Client: The target is a DUF3291 domain-containing protein from Streptomyces: MPTLGWITPNPAPPHQQVFVMASRFELKSLSDVPKFLIKSLSSWSQVKKARGAYGASLIAQPFKRVFYTLSAWEDRSTLYAYAKADPHGEAMRAMRPACRRSTFVYWEADSAQLPISWDEAKRRLDAKAREDAAPGDRAA

The starting nanobody, numbered sequentially: EVQLVESGGGLVQAGESLRLSCAASGSISSINQYGWYRQPPGKQREGVAAINDDDGTAYAESVKGRFAISKANAKNTVYLQMNSLRPEDTAVYYCKVLFGNTAYWGQGTQVTVSS

The two are predicted to dock like this:
Amino acid sequence: MPTLGWITPNPAPPHQQVFVMASRFELKSLSDVPKFLIKSLSSWSQVKKARGAYGASLIAQPFKRVFYTLSAWEDRSTLYAYAKADPHGEAMRAMRPACRRSTFVYWEADSAQLPISWDEAKRRLDAKAREDAAPGDRAA
Amino acid sequence: EVQLVESGGGLVQAGESLRLSCAASGSISSINQYGWYRQPPGKQREGVAAINDDDGTAYAESVKGRFAISKANAKNTVYLQMNSLRPEDTAVYYCKVLFGNTAYWGQGTQVTVSS
């Protein structure tokens, strides 16, 4: 069950490729959790109004210090405009030192596939995290 | 559990109108988005129209100006008014409802437009 269920800031046009992003943040300490939560709520308010945002959902696991985001966008440039703008941009800069690990994954989907399932998003995030952890020069 | 019931399909002549309805029932409190999709004979399912909870709408280019999506929140019902129908609009029409992180689909209603 997501902590914040799927929202649709703008209806996606039918038969449109949408740009999907999922992320997982693991914090260093439980003491970082309250600030991350507050910043997450600000970013959530921002996405509700974001141009080109076709959907978003969030999972917060505060006692595990893990946070997941999932969002769908018109294209890469609309996602990057959202991500760069404050409060999200400030939130990322402020919370970067508190993150032990962060994983980002991106893909395209047809608008008919919205909402993106959390099972799919987590599978992609797990695969990316495993890839990032594997040393490229290590003998099998 | 959520159930969707479509109605309003049928056989009509080109140039005529039809109105489709889709009522959602069950354990449902508020709906993020309604949508209409169609599957023409021998083709893949394609999107037709969508409406979100703020009444924002989107349409496929082929139906703009002819089709109108609307909703009645009190009834958890979405409508598709289809005007100036063409033989190319012949398809099984499906409603889609987004609730929580799940999409729910109706079983479909046939619309046939003869020339």

Consultant: Nothing here has been made or measured, so every structure and binding effect is a prediction.

Client: Binder Thr102, in CDR3, only grazes the target's Pro115. What happens to binding with p.Thr102Tyr?

Consultant: It is predicted to deteriorate, so the starting design remains the incumbent. The variant finds no reliable placement on the target, which leaves no new contacts to interpret. The aromatic ring may be too bulky here, but that is conjecture.

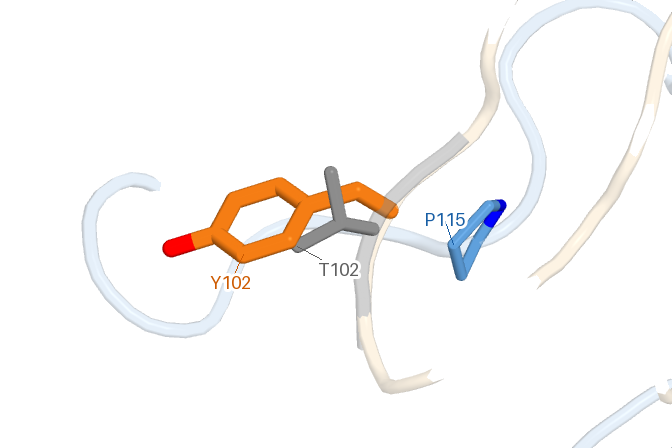
p.Thr102Tyr near target Pro115, with the old side chain gray, the new one orange and target residues blue. Only one of the repeated predictions is pictured each time, with dashes for its possible hydrogen bonds; some don't hold up in repeat predictions, and the text doesn't count them.

Client: Binder Gly56, in CDR2, brushes target Pro11. How does p.Gly56Lys compare with the incumbent?

Consultant: It is predicted to bind far more tightly and becomes the incumbent. Lys56 hydrogen-bonds to the target's Pro9 backbone and Asn10, and lies against Asn10 and Pro11. Lysine seems suited to this proline-rich loop because it offers both a hydrocarbon stem for packing and an amine for donating hydrogen bonds.

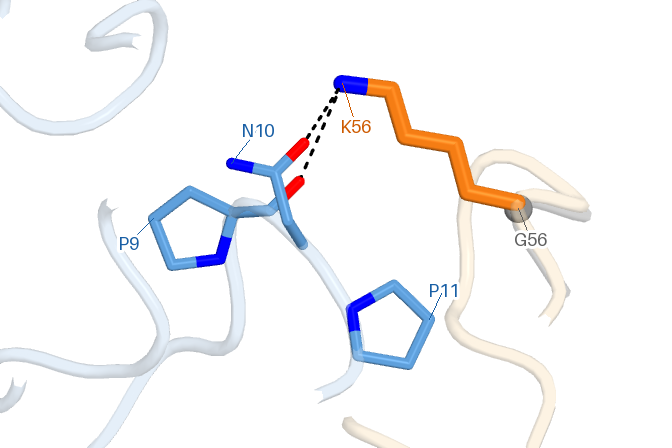
p.Gly56Lys with target Pro9, Asn10 and Pro11.

Client: Binder Gly100, in CDR3, has marginal contact with target Trp6. How do you rate p.Gly100Met?

Consultant: Neutral, by prediction, so Gly100 stays. The methionine merely skims target Met1 and Trp6, probably burying too little surface to matter.

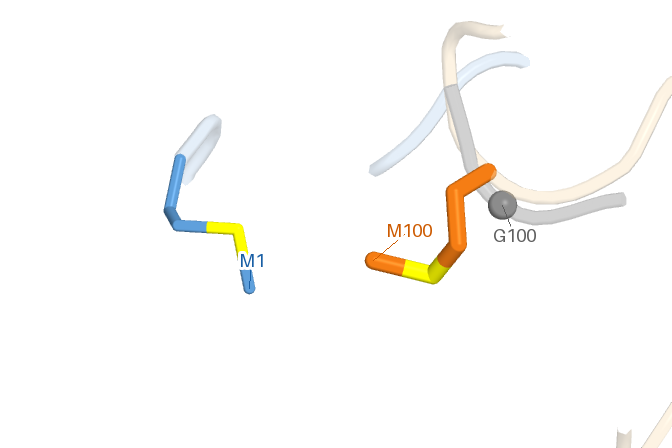
p.Gly100Met with target Met1.

Client: Binder Ala103, also in CDR3, just reaches target Pro115. What does p.Ala103Met do?

Consultant: Predicted binding weakens, and the edit is dropped. Met103 does settle against Pro115, and binder Gln33 gains a hydrogen bond to target Thr8. However, the binder's framework loses contacts: Tyr37 with target Ala112, and Glu46 and Gly47 with target His15. The larger side chain may shift the whole nanobody, costing more than it gains locally.

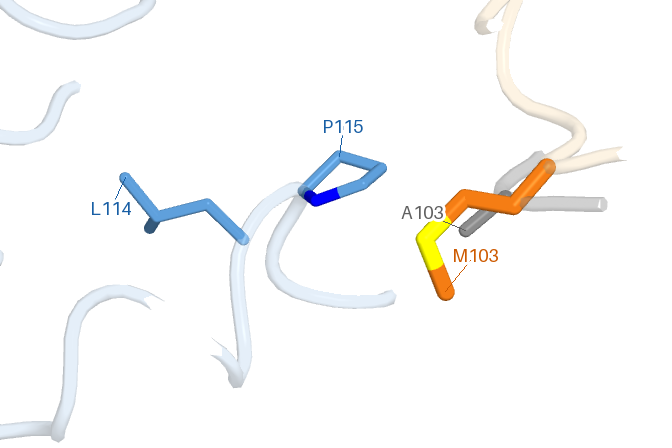
p.Ala103Met with target Leu114 and Pro115.

Client: Binder Leu98, in CDR3, rests on target Pro115. Describe how p.Leu98Met binds.

Consultant: More tightly in the prediction, making it the new incumbent. Met98 contacts target Trp6 and Leu114 as well as Pro115. Binder Asn32 gains packing with Trp6 and a hydrogen bond to target Thr8, while binder Asn101 leaves target Pro2 and bonds to the target's Ile116 backbone. The flexible, unbranched methionine plausibly fits this hydrophobic patch better and lets its neighbours settle.

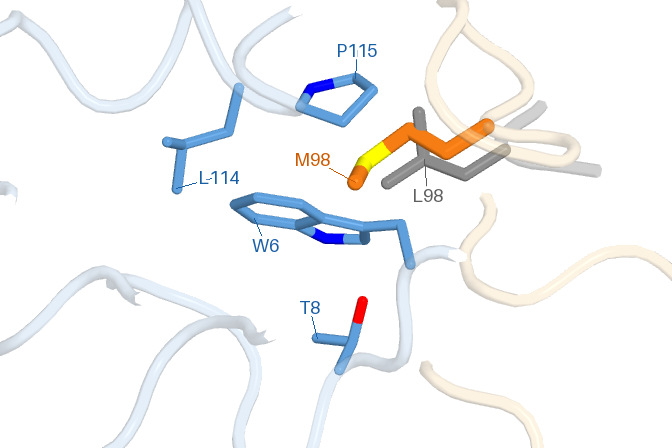
p.Leu98Met with target Trp6, Thr8, Leu114 and Pro115.

Client: Binder Asn32, in CDR1, lies against target Trp6 and hydrogen-bonds to its backbone and to target Thr8. How would you rate p.Asn32Ser?

Consultant: Beneficial, according to the prediction, and it is carried forward. Ser32 preserves those interactions and adds contact with target Ile7, although binder Met98 loses touch with Trp6. A smaller polar side chain may let the target's loop come closer without sacrificing hydrogen bonds.

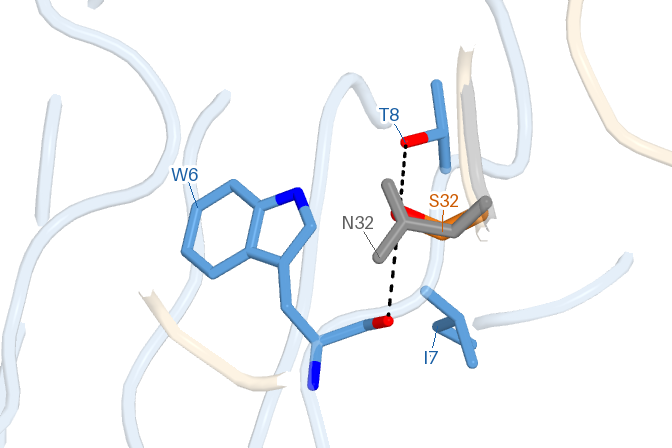
p.Asn32Ser with target Trp6, Ile7 and Thr8.

Client: Binder Met98 now sits against target Leu114 and Pro115. What happens with p.Met98Tyr?

Consultant: Predicted binding stays about level, so methionine is retained. Tyr98 keeps both partners and reaches target Trp6. Binder Asn101 also gains packing with Trp6, while binder Ser32 loses it. The site evidently has room for a ring, but contact seems to be redistributed with no net gain.

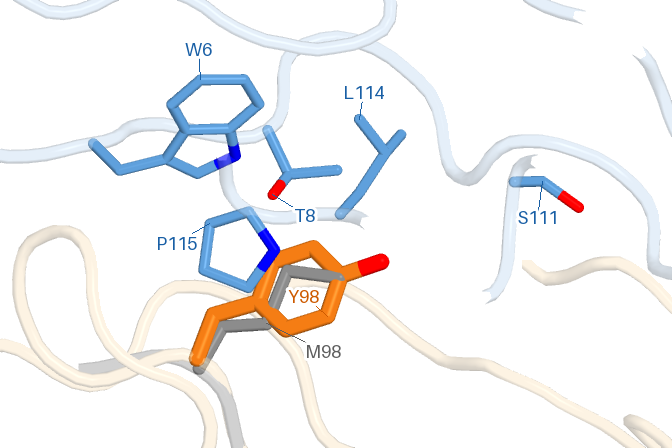
p.Met98Tyr with target Trp6, Thr8, Ser111, Leu114 and Pro115.

Client: Binder Asn52, in CDR2, hydrogen-bonds to the backbone of target Thr8 and Pro9, and nestles against Thr8 and Pro11. How does p.Asn52Glu compare?

Consultant: It is expected to bind far more weakly and is set aside. No dependable bound arrangement emerges, so any explanation is tentative. Asparagine's amide can donate hydrogen bonds to backbone carbonyls, whereas the longer, negatively charged glutamate cannot and may repel them.

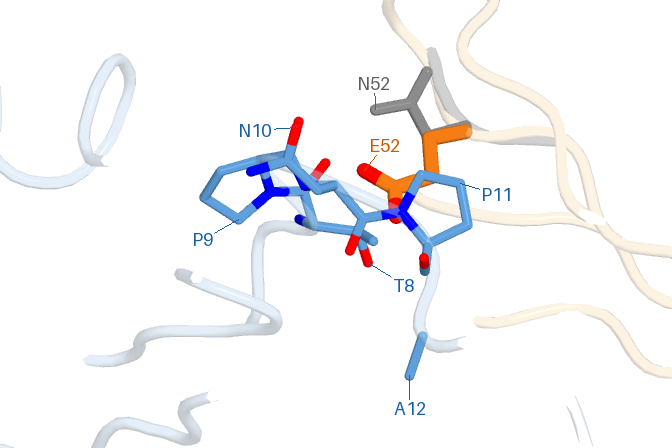
p.Asn52Glu laid onto the incumbent's pose, with target Thr8, Pro9, Asn10, Pro11 and Ala12.

Client: Binder Asn101, in CDR3, hydrogen-bonds to target Ser57 and the backbone of target Trp6 and Ile116, and leans on target Trp118. What is your rating of p.Asn101Ser?

Consultant: Harmful in the prediction, so Asn101 stays. Ser101 gives up those interactions for contact with target Pro2, and binder Ser32 loses its packing with Trp6. New backbone hydrogen bonds, from binder Gly47 to target His15 and binder Gly100 to Trp6, apparently fail to compensate. Serine probably lacks the amide's reach and ability to bridge several partners.

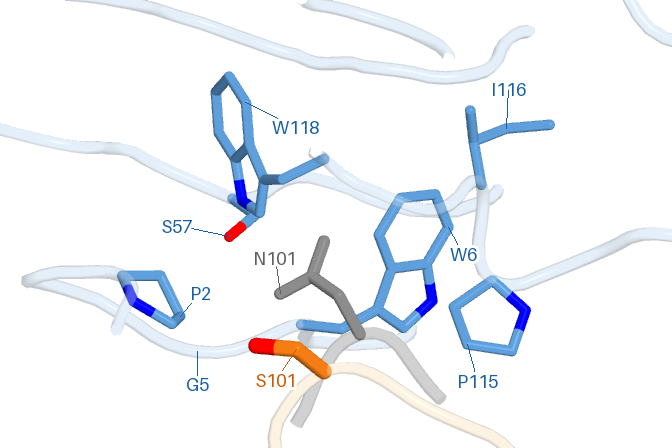
p.Asn101Ser with target Pro2, Gly5, Trp6, Ser57, Pro115, Ile116 and Trp118.

Client: Binder Ser32 touches target Trp6 and Ile7, with hydrogen bonds to the Trp6 backbone and target Thr8. What follows from p.Ser32Tyr?

Consultant: Computed binding deteriorates, and serine is kept. Tyr32 still meets Trp6 but loses the hydrogen bonds and Ile7. Binder Gln33 parts from Thr8, and binder Asn101 loses its bonds to target Ser57 and Ile116 while picking up target Pro2. The ring seems too large for this spot, with effects spreading into CDR3.

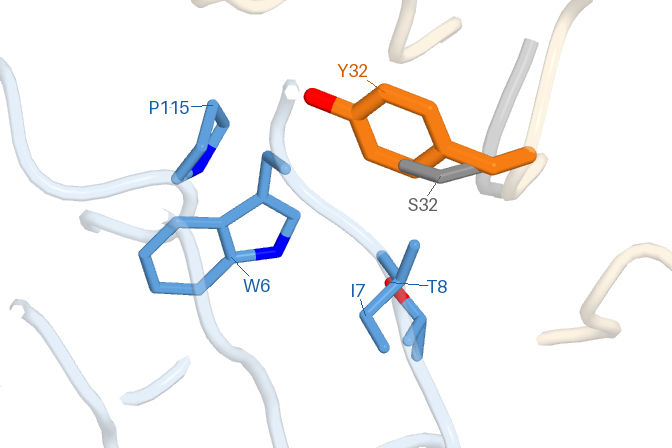
p.Ser32Tyr with target Trp6, Ile7, Thr8 and Pro115.

Client: Binder Thr102 still only skims target Pro115. How does p.Thr102Ile bind relative to the incumbent?

Consultant: About equally, the prediction says, so threonine remains. Ile102 makes the same glancing contact. Both residues branch at the beta carbon, which may explain why isoleucine is tolerated where tyrosine, in the starting design, is not.

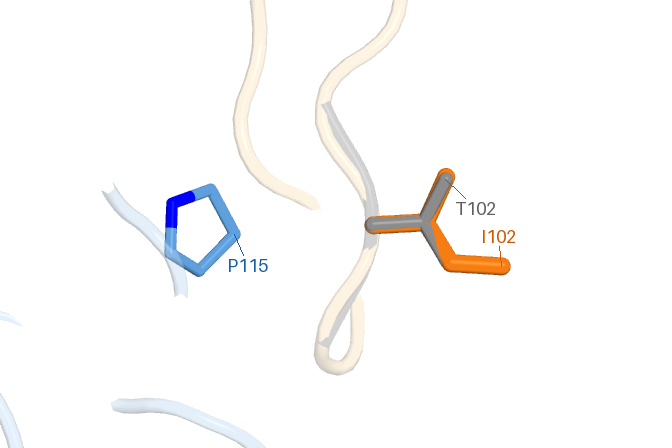
p.Thr102Ile with target Pro115.

Client: Binder Asn101 links target Trp6, Ser57 and Ile116 by hydrogen bonds, next to target Trp118. How do you judge p.Asn101Phe?

Consultant: It is predicted to be harmful and is not adopted. The ring contacts target Thr3, Leu4, Gly5 and Trp118 but cannot replace the amide's bonds. At Trp6, binder Met98 gains packing and binder Gly100 a backbone hydrogen bond, while binder Ser32 loses packing. Broader nonpolar contact appears to be worth less here than the polar bridge.

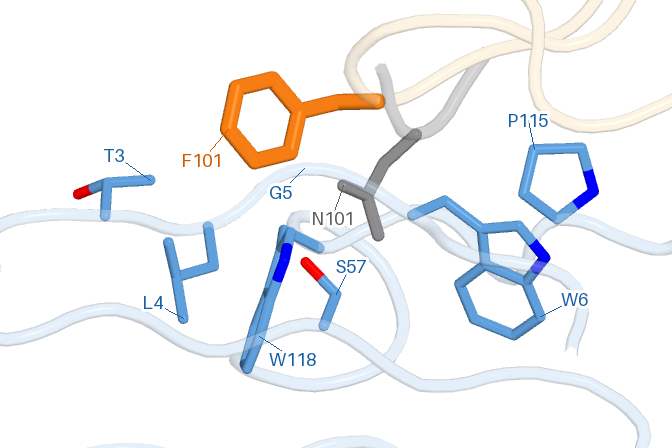
p.Asn101Phe with target Thr3, Leu4, Gly5, Trp6, Ser57, Pro115 and Trp118.

Client: Binder Tyr59, in CDR2, is in faint contact with target Pro14. What happens with p.Tyr59Leu?

Consultant: Binding is expected to stay roughly level, and the incumbent stands. Leu59 is just as remote from Pro14, suggesting that this side chain contributes little to the interface.

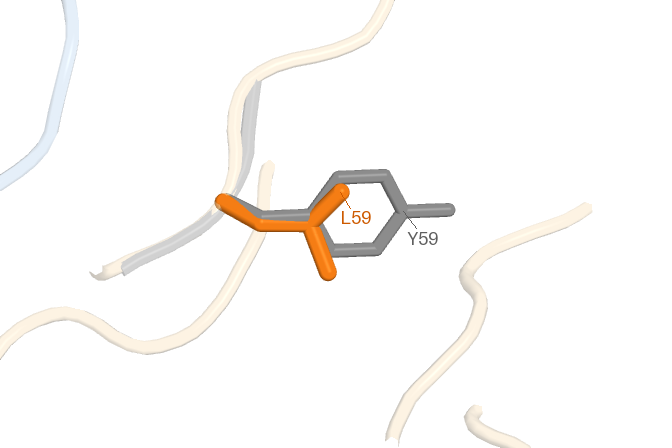
p.Tyr59Leu, with no target residue close enough to be drawn.

Client: Its CDR2 neighbour, Ala58, sits against target Pro11. Describe the binding of p.Ala58Gly.

Consultant: It is far weaker in the prediction, so alanine stays. Gly58 has no consistent contact with the target, though binder Asn101 gains some with target Trp6. Alanine's methyl group probably provides a snug seat for the proline ring, and glycine may also loosen the backbone near binder Lys56.

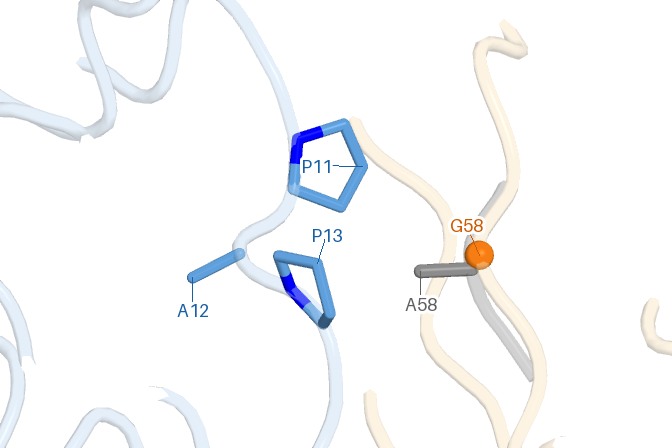
p.Ala58Gly with target Pro11, Ala12 and Pro13.

Client: With binder Asn101 bonded to target Trp6, Ser57 and Ile116 and touching target Trp118, how do you rate p.Asn101Glu?

Consultant: Very harmful, by prediction, and it is discarded. Glu101 contacts target Pro2 and Trp118 but forms none of the original hydrogen bonds. Binder Ser32 loses packing with Trp6, while binder Gly47 gains a backbone bond to target His15. Like serine and phenylalanine, glutamate breaks the bridge, and an unpaired negative charge near backbone carbonyls may explain the larger penalty.

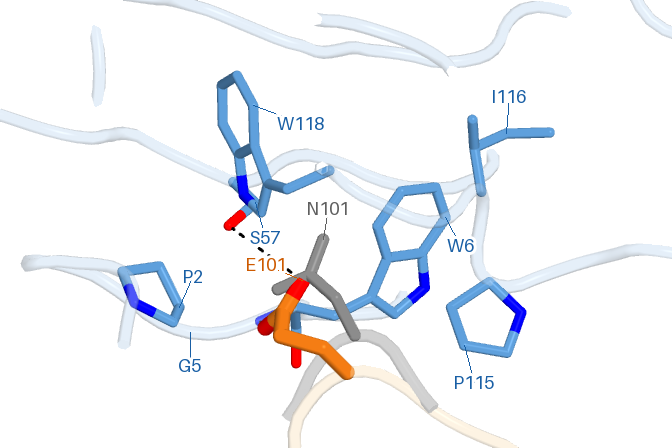
p.Asn101Glu with target Pro2, Gly5, Trp6, Ser57, Pro115, Ile116 and Trp118.

Client: Binder Lys56 hydrogen-bonds to the target's Pro9 backbone and Asn10, and runs alongside Pro11. What does p.Lys56Ser do to binding?

Consultant: Predicted binding falls sharply, so lysine is kept. The variant has no trustworthy bound position from which to read contacts. Since glycine also fares much worse than lysine, this site likely needs reach, and a short polar group is not enough.

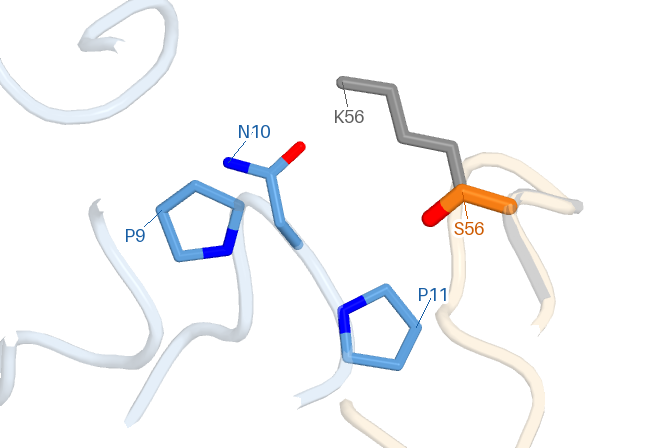
p.Lys56Ser laid onto the incumbent's pose, with target Pro9, Asn10 and Pro11.

Client: Binder Ser32 fits against target Trp6 and Ile7, bonding to Trp6 and target Thr8. How does p.Ser32Lys compare?

Consultant: It is modelled as binding far more weakly, and Ser32 stays. Lys32 holds on only through a hydrogen bond from its backbone to Thr8. Binder Asn52 loses packing with Thr8, and binder Asn101 trades target Ile116 and Trp118 for target Pro2. Together with the asparagine and tyrosine results, this suggests a cramped site where a long, charged side chain is especially disruptive.

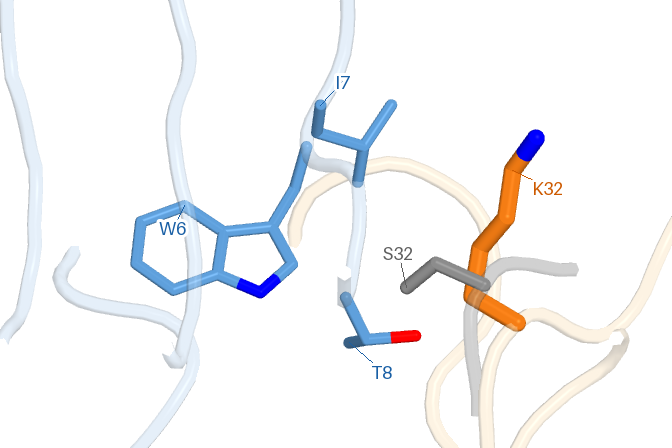
p.Ser32Lys with target Trp6, Ile7 and Thr8.

Client: Binder Asn101 retains its hydrogen bonds to target Trp6, Ser57 and Ile116, and its contact with target Trp118. What is your rating of p.Asn101Arg?

Consultant: Harmful in the prediction, leaving the incumbent unchanged. Arg101 lies against target Thr3 and Trp118 without making those bonds, and binder Ser32 again loses packing with Trp6. Binder Gly47 and Gly100 gain backbone bonds to target His15 and Trp6 respectively, and binder Ala103 meets target Pro115. Arginine has plenty of donors, so asparagine's advantage probably lies in its length and geometry.

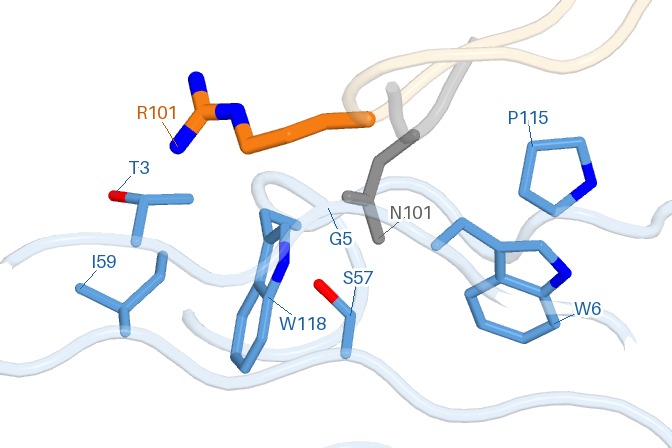
p.Asn101Arg with target Thr3, Gly5, Trp6, Ser57, Ile59, Pro115 and Trp118.

Client: Which design comes out best overall?

Consultant: The one carrying p.Asn32Ser/p.Gly56Lys/p.Leu98Met. It is predicted to bind far better than the starting nanobody, with a confidently modelled interface.

Its sequence: EVQLVESGGGLVQAGESLRLSCAASGSISSISQYGWYRQPPGKQREGVAAINDDDKTAYAESVKGRFAISKANAKNTVYLQMNSLRPEDTAVYYCKVMFGNTAYWGQGTQVTVSS

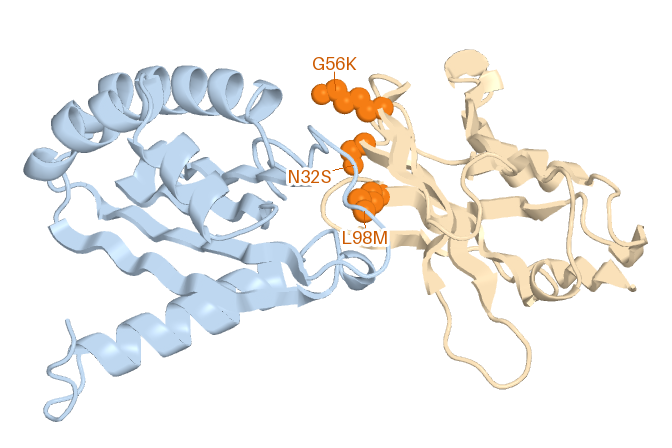
The whole final complex, with the target pale blue, the binder pale orange and side chains that differ from the start as orange spheres.

Client: What does this target want from a binder?

Consultant: The predictions favor a binder that grips the target's Trp6 to His15 loop and Ala112 to Trp118 stretch together, combining hydrogen bonds to exposed backbone with close packing against prolines.

Along the first loop, they favor a small polar serine at binder position 32, asparagine's amide at 52, lysine's long donor side chain at 56 and alanine's methyl at 58. In CDR3, position 98 suits methionine, or tyrosine about equally, against target Leu114 and Pro115. Asn101 ties the two target regions together and outperforms every replacement tried. Binder Lys96 bonds to the backbone of target Ala112 and Leu114, and binder Gln33, Tyr37, Glu46 and Ala60 add packing, though no variant probes these positions.

The predictions argue against bulky side chains at binder position 32, glutamate at 52 or 101, trimming 56 or 58, tyrosine at 102 and methionine at 103. Leucine at 59, methionine at 100 and isoleucine at 102 make little computed difference. Extra contact appears worthwhile only when the existing hydrogen bonds and fit survive it.